User: What is the target, and where is its binding site?

Target sequence: MKTSVTSVEQMQQLGEKIGKILKPGDVVVLTGELAAGKTVLTQGIASAFGIENVTSPTFVISRIHKGVPNFIHIDAYRLLDSGVNSFTDLDFESYLPNSIFVIEWGADFVSTLTDQYLDIKISQGDNENSRNIEINGVGQRWADFKL

Starting binder sequence: QEVITLVLLKNEKEKEMFKQIRVQLAKEKGYPNLEAMARVADGMLTEEFEESGTGRVVFIYEEFQRRLIEKYKQQ

The two are predicted to dock like this:
């Protein structure tokens, strides 16, 4: 699936639509350059769960918003040069049955967690404020997904 | 609701800054040391990940994370 957005508000609205179809055990992976809008899309996804304070500060790898389900935001940028064990040692797998995961920069790590996920790539669009978004379902869970 | 924040410390400067925040927070909460604070806090302290070259990885409460960010900005 391919779409585009032309504003922060549209990116957040797209995120909310994605969040509304997520269930416990679901994983979303976000890939894109710095400032592409990964955290803005994550804010939209989190809003579907009533979570408003989504940020990705320099030191932070993850925020676990406790709830039913848990909402687990991971920014794996600082792990990219550290190998797969840097991610697996954090034991996110134990959270998986009761949690929604959104993993910025997660492509290199997601296979250690699940073989079923949404793969979202964000790239610069034709204009300064536009973004192209490619959403691919991976695995049986996502074979027939619709937004 | 409760938020648990995982922080990655990659160098000695960041590790020292984090240590200072932990010591100060333990004093303010009346804990005798960082280990006592960890035993009270759910999902707190994780063992080091020095093998990855990324430094030490820990789980902290939201207030502790706020202080770490503030201290980082002072540099």
């Amino acid at each position: 699936m391919k779409t585009s957005v032309t504003s922060v508000e549209q990116m957040q609205q797209l995120g909310e639509k994605i969040g509304k179809i997520l269930k416990p055990g679901d994983v979303v992976v976000l890939t894109g350059e710095l400032a592409a809008g990964k955290t803005v899309l994550t804010q939209g996804i989190a809003s579907a769960f009533g979570i408003e304070n989504v940020t990705s500060p320099t030191f932070v790898i993850s925020r676990i918003h406790k709830g039913v389900p848990n909402f687990i935001h991971i920014d794996a940028y600082r792990l990219l040069d550290s190998g797969v064990n840097s991610f697996t040692d954090l034991d996110f797998e134990s959270y998986l049955p009761n949690s929604i995961f959104v993993i910025e920069w997660g492509a290199d790590f997601v296979s250690t967690l699940t073989d079923q996920y949404l793969d979202i790539k964000i790239s610069q669009g034709d204009n300064e404020n536009s973004r192209n978004i490619e959403i691919n379902g991976v695995g049986q869970r996502w074979a027939d997904f619709k937004l | 609701q409760e938020v648990i924040t995982l922080v990655l410390l990659k160098n000695e400067k960041e590790k020292e800054m984090f240590k200072q925040i932990r010591v100060q927070l333990a004093k303010e909460k009346g804990y005798p040391n960082l280990e006592a604070m960890a035993r009270v806090a759910d999902g707190m302290l994780t063992e080091e990940f020095e093998e990855s070259g990324t430094g030490r990885v820990v789980f902290i409460y939201e207030e502790f994370q706020r202080r770490l960010i503030e201290k980082y900005k002072q540099q």

Reply: The target is TsaE from Actinomycetota, a protein involved in making the tRNA modification threonylcarbamoyladenosine. The site comprises its strand from Ile61 to His65, the loop residues Phe59, Val60, Lys66, Asp81 and Ser82, and the helical residues Arg78, Leu79, Leu90, Phe92 and Tyr95. The design is a 75-residue minibinder. All structures and outcomes here are computed, and none is measured. Each trial starts from the best design so far, the incumbent, and is compared with it.

User: Does replacing the binder's Met17 with Glu and Glu35 with Lys improve on the start?

Reply: No, it is predicted to be on par, so neither replacement is kept. The start has no reliable placement on the target. In the variant, Glu17 in helix 1 rests against target Phe59, while Lys35 in helix 2 makes no lasting contact.

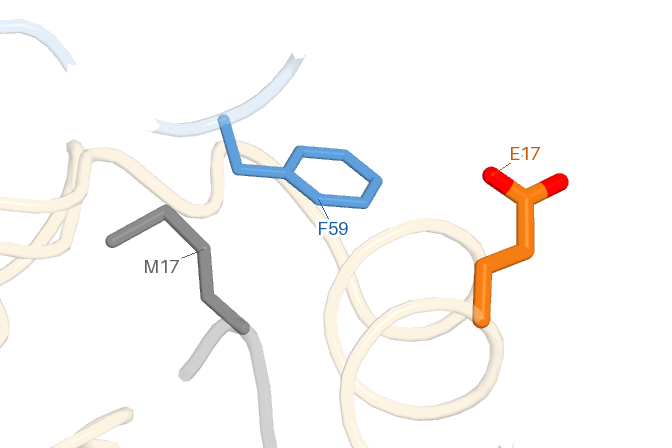
Met17 to Glu beside target Phe59, with the old side chain gray, the new one orange and target residues blue. Each close-up shows one of several predicted models, with close polar atoms joined by dashes; some don't hold up in repeat predictions, and the text doesn't count them.

User: What is the impact of Thr54 to Glu on binding strength?

Reply: Predicted binding strength is essentially unaffected. This binder loop gains a negative charge, but the placement stays uncertain, and Thr54 remains.

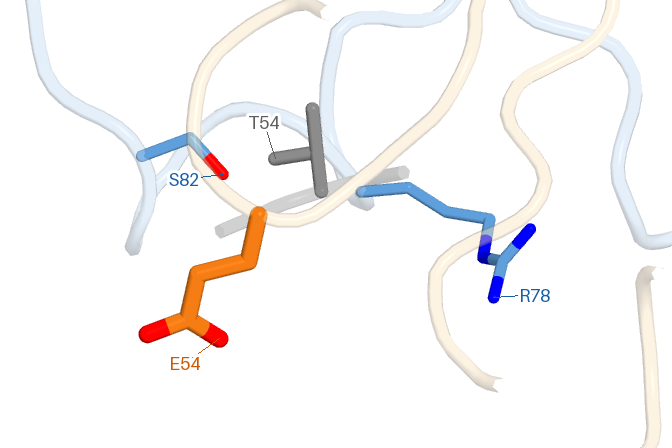
Thr54 to Glu, with target Arg78 and Ser82.

User: Is Lys10 to Phe with Asp42 to Gln a downgrade?

Reply: Yes, a predicted downgrade. The binder loses a positive charge in a loop and a negative one in helix 2. Neither version docks convincingly, so contacts cannot explain the decline.

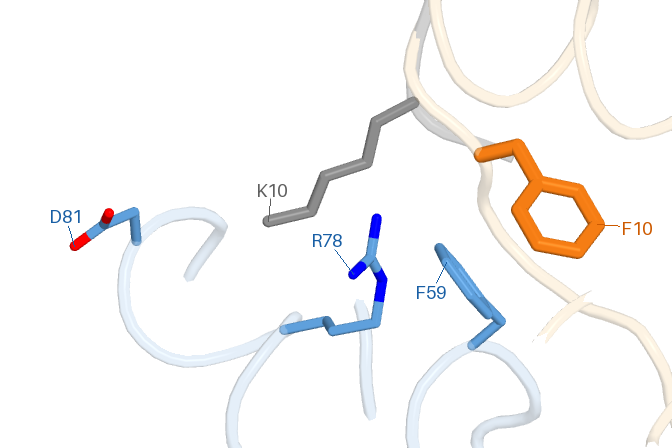
Lys10 to Phe, with target Phe59, Arg78 and Asp81.

User: How do you rate Leu8 to Lys with Glu14 to Trp?

Reply: Harmful, most likely, according to the predictions. A hydrophobic residue in the binder's strand 1 becomes charged, and an acid in helix 1 becomes a bulky aromatic. With no dependable complex, the cause stays open.

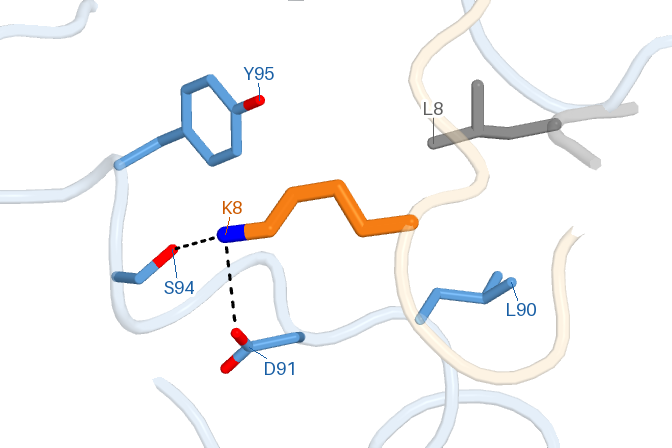
Leu8 to Lys, with target Leu90, Asp91, Ser94 and Tyr95.

User: Is Leu8 to Val with Phe49 to Tyr an improvement?

Reply: No, it is modelled as level with the incumbent. These are conservative replacements, shortening a side chain in the binder's strand 1 and adding a hydroxyl in helix 2, and the binding mode remains unresolved.

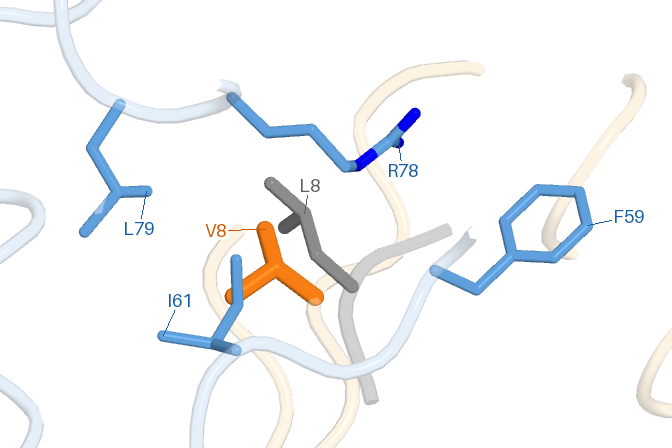
Leu8 to Val, with target Phe59, Ile61, Arg78 and Leu79.

User: What do Phe59 to Asp and Gln65 to Lys, both on the binder, do to binding?

Reply: Computed binding strength decreases. There are no trustworthy contacts to compare. Aspartate generally suits strands poorly and might weaken the binder's strand 2, but the new lysine in helix 3 could also contribute.

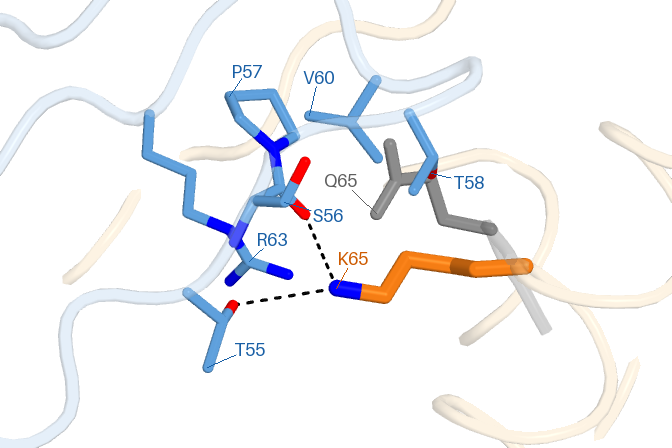
Gln65 to Lys, with target residues including Pro57, Val60 and Arg63.

User: Should Lys10 to Asp with Ile69 to Val count as a downgrade?

Reply: Yes, it is expected to bind less well. The binder's loop charge is reversed and a helix 3 side chain shrinks, with docking still uncertain. Both variants lacking Lys10 fare worse, which hints that it is useful, though each carries a second replacement.

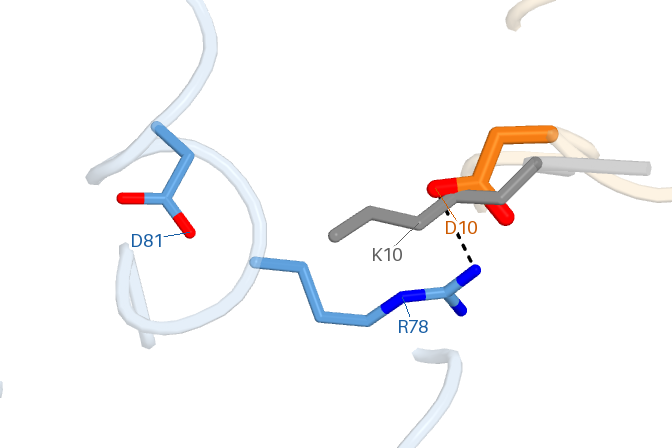
Lys10 to Asp, with target Arg78 and Asp81.

User: How does Leu8 to Phe with Phe49 to Lys rate?

Reply: Neutral, most likely, as modelled. The binder's strand 1 gains an aromatic ring and helix 2 trades one for a charge, without a clear placement emerging.

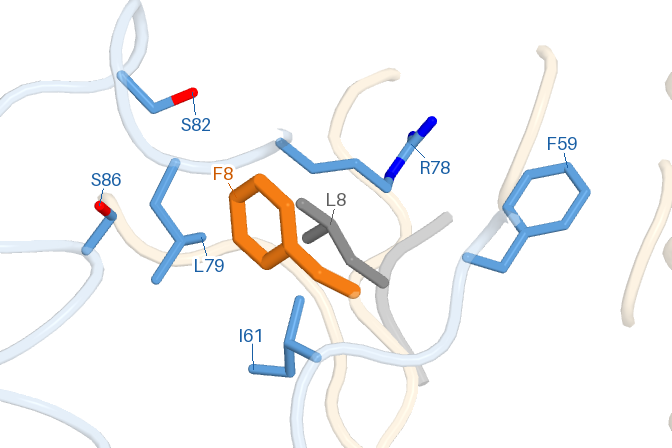
Leu8 to Phe, with target residues including Phe59, Ile61 and Arg78.

User: Does Glu14 to Lys with Leu68 to Trp improve on the incumbent?

Reply: No, it is a predicted step backward. The binder has a charge reversed in helix 1 and added bulk in helix 3, but no reliable interface shows which matters. The starting design is still the incumbent.

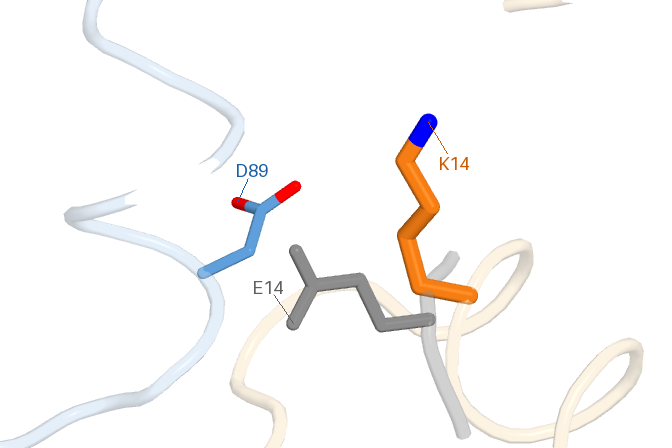
Glu14 to Lys, with target Asp89.

User: What is the effect of Met17 to Glu with Gln65 to Asn?

Reply: Predicted binding strength increases, and both replacements carry forward. The binder now has a defined placement, with Glu17 against target Phe59, plausibly laying the carbon portion of its side chain on the ring. Asn65 in helix 3 has no persistent target contact. Glu17 makes the same contact without a gain when paired with Lys35, so that contact alone does not explain the result.

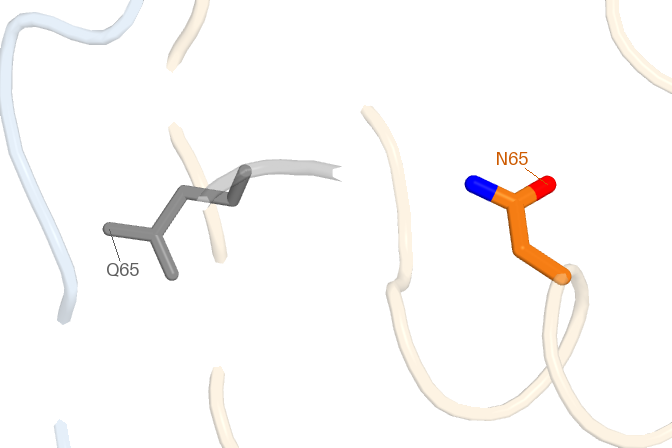
Gln65 to Asn, with no target residue close enough to draw.

User: Is Val3 to Asn with Val7 to Glu a downgrade?

Reply: Yes, a large one in the predictions. In the incumbent's strand 1, Val3 lies against target Arg63 and His65, and Val7 against target Phe59. The variant no longer docks reliably. Valine favors strands and offers a nonpolar surface, so polar replacements may cost both shape and packing, though their shares cannot be separated.

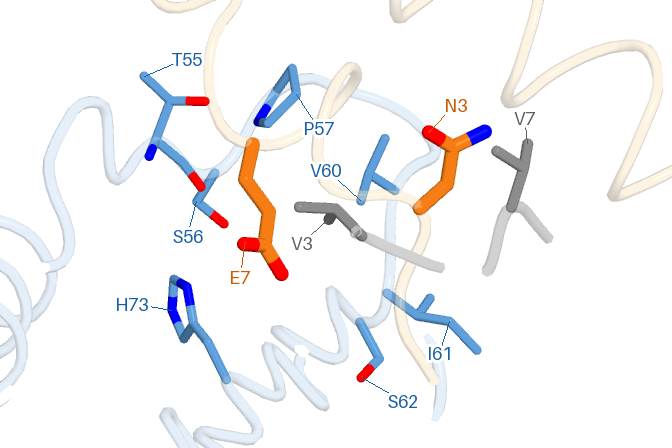
Val3 to Asn and Val7 to Glu, with target residues including Val60, Ile61 and Ser62.

User: How do you rate Lys29 to Asn?

Reply: Beneficial, most likely, with a large predicted gain, and it joins the incumbent. Neither residue at this helix 1 position holds a contact with the target. Elsewhere, binder Lys10 comes close to target Arg78, a pairing of like charges that would ordinarily be unfavorable. The gain belongs to this single replacement, but the contacts do not explain it.

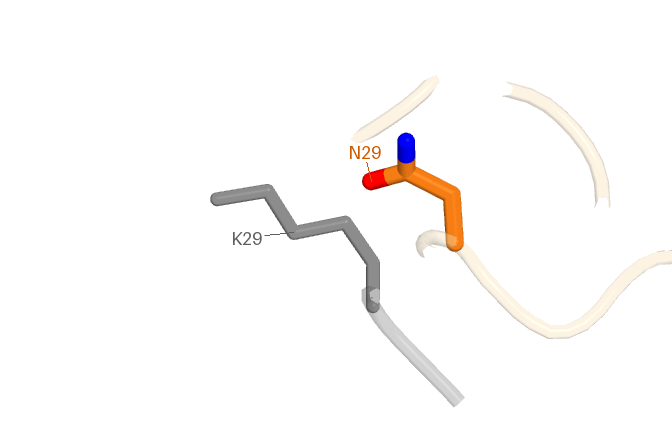
Lys29 to Asn, with no target residue within drawing range.

User: Is Leu6 to Asn with Val57 to Asp an improvement?

Reply: No, it is modelled as a large step backward. The incumbent's Leu6, in strand 1, forms backbone hydrogen bonds with target Ile61 and Ser62 and nestles against them and Phe92. Its Val57, in strand 2, meets target Leu90. The variant loses its defined placement, probably because an amide and an acid make poor partners for this hydrophobic patch. Either or both could be responsible.

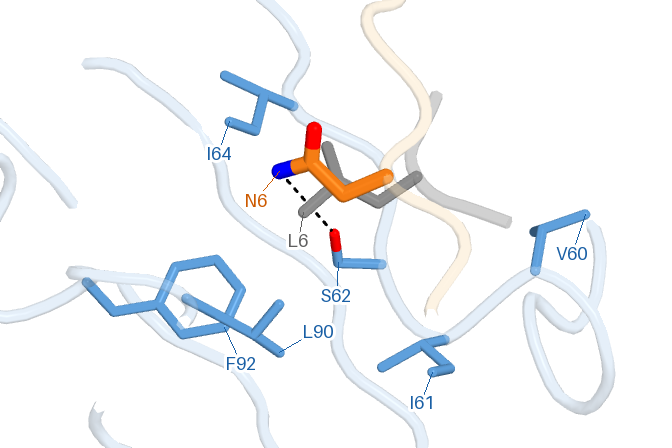
Leu6 to Asn, with target residues including Ile61, Ser62, Leu90 and Phe92.

User: How do Leu25 to Arg and Val40 to Ile affect binding strength?

Reply: Computed binding strength increases greatly, and both are kept. These positions, in helices 1 and 2, make no sustained target contact before or after, yet the interface shifts. Binder Ile4 now meets target Ile64, binder Leu8 meets target Arg78, and binder Val58 meets target Leu90. The binder's Val7 and Thr54 lose contact with target Val60 and Ser86, respectively, and its Lys10 no longer crowds the charge of target Arg78. Better packing and less repulsion may account for the gain, though how the replacements produce them is unclear.

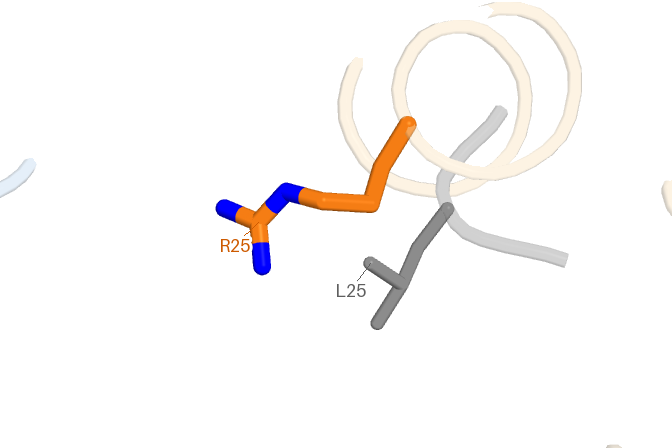
Leu25 to Arg, with no target residue near enough to show.

User: Should Glu2 to Asn with Leu8 to Val be considered a downgrade?

Reply: Yes, a predicted downgrade. In the binder's opening loop, Asn2 keeps the backbone hydrogen bond and packing that Glu2 has with target Lys66. Val8 retains Leu8's hydrogen bonds to target Phe59 and Arg78 and its contact with Ile61, but stops packing against Arg78. Binder Leu6 also loses its packing with target Ile61, while binder Arg56 picks up target Ser86.

Valine's shorter reach may be the cost, although it is not isolated here. Its earlier neutral showing comes in a binder with no settled interface to lose.

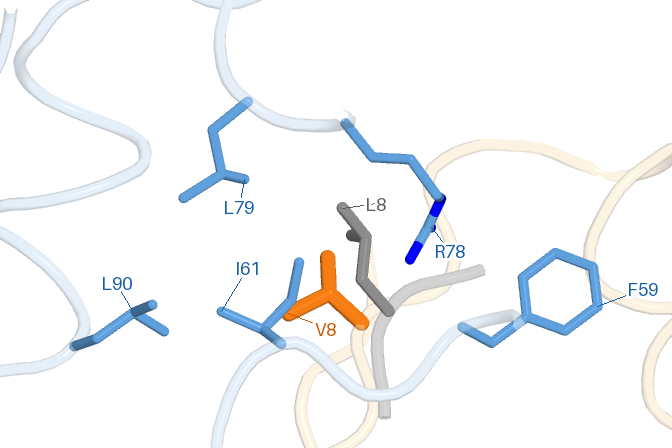
Leu8 to Val, with target Phe59, Ile61, Arg78, Leu79 and Leu90.

User: How would you rate Ile40 to Val with Asn65 to Gln?

Reply: Neutral, most likely, by prediction, so the incumbent keeps Ile40 and Asn65. Neither helical position engages the target in either version. Restoring both starting residues changes little, which suggests that Arg25 and Glu17 matter more in their respective pairs, although neither is tested alone.

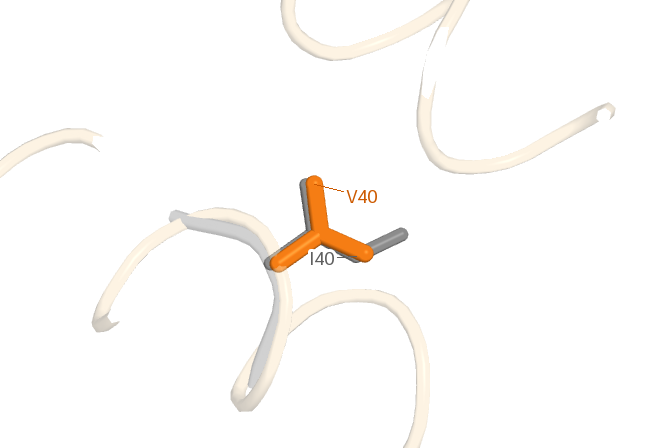
Ile40 to Val, with no target residue close enough to draw.

User: Does Ile4 to Asn with Leu9 to Ile improve binding?

Reply: No, it is a computed step backward. Both sit in the binder's strand 1. Asn4 preserves the backbone hydrogen bond with target Ile64 but loses Ile4's packing there. Where Leu9 rests against target Phe59, Ile9 only grazes Phe59 and Arg78. A new salt bridge between binder Glu2 and target Lys66 apparently cannot make up for the poorer nonpolar fit.

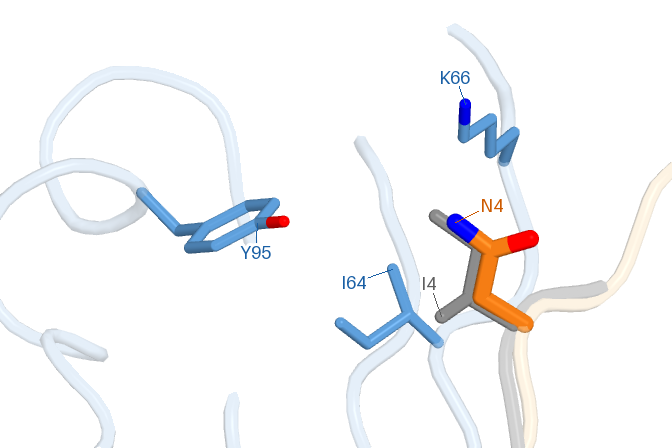
Ile4 to Asn, with target Ile64, Lys66 and Tyr95.

User: What is the impact of Glu48 to Leu with Asn65 to Ser?

Reply: Expected binding strength is about the same, and the incumbent stands. These positions in the binder's helices 2 and 3 have no stable target contact before or after, which may explain their tolerance.

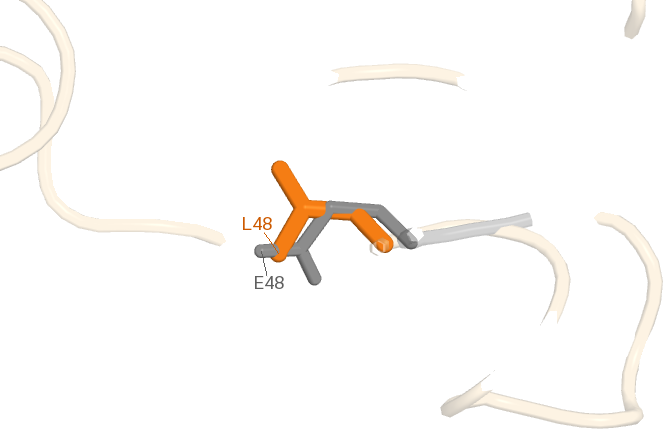
Glu48 to Leu, with no target residue within drawing range.

User: Is Leu8 to Gly a downgrade?

Reply: Yes, a large predicted downgrade. Binder Leu8 forms hydrogen bonds through its backbone to target Phe59 and Arg78 and presses against Ile61 and Arg78. With glycine, no dependable complex remains. Glycine can still form backbone hydrogen bonds, so the likely causes are the missing side chain and a more flexible strand.

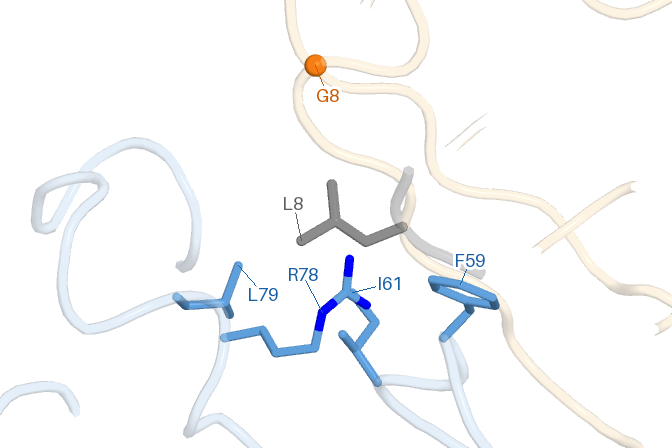
Leu8 to Gly, with target Phe59, Ile61, Arg78 and Leu79.

User: Which design is best overall?

Reply: It is the incumbent carrying Met17 to Glu, Leu25 to Arg, Lys29 to Asn, Val40 to Ile and Gln65 to Asn. It is predicted to bind far better than the start, with a confidently modelled interface.

Final sequence: QEVITLVLLKNEKEKEEFKQIRVQRAKENGYPNLEAMARIADGMLTEEFEESGTGRVVFIYEEFNRRLIEKYKQQ

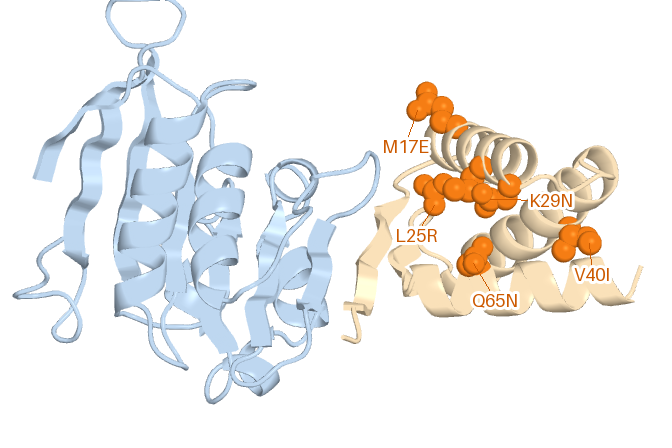
The whole final complex, with the target pale blue, the binder pale orange and side chains that differ from the start as orange spheres.

User: What does this target want from a binder?

Reply: The predictions favor a binder strand that pairs with the target's backbone from Phe59 to Lys66, through binder positions 2, 4, 6 and 8, and carries mostly hydrophobic side chains. Binder Ile4 covers target Ile64, Leu6 reaches target Ile61 and Phe92, and Leu8 spans target Ile61 and Arg78. Leu8 has the clearest support, from a single replacement. Binder Val3 and Thr5 lie against target Arg63, with Thr5 adding a hydrogen bond, and binder Val58 supplies a nonpolar partner for target Leu90.

They also favor surrounding target Phe59 with nonpolar surface, here from binder Val7, Leu9, Phe18 and Ile21, and presumably the carbon chains of Glu14 and Glu17. Complementary polar groups complete the modelled interface: binder Lys10 forms a salt bridge with target Asp81, binder Glu14 forms another with target Arg78, and binder Arg56 hydrogen bonds to target Ser82.

The predictions disfavor making the strands' hydrophobic residues polar, shrinking Leu8 once the interface is established, and removing or reversing the charges of Lys10 and Glu14, though most of that evidence comes from paired replacements. Helix positions away from the interface deserve exploring, since the largest predicted gains arise there, but the hydrophobic pairing strand is best kept intact.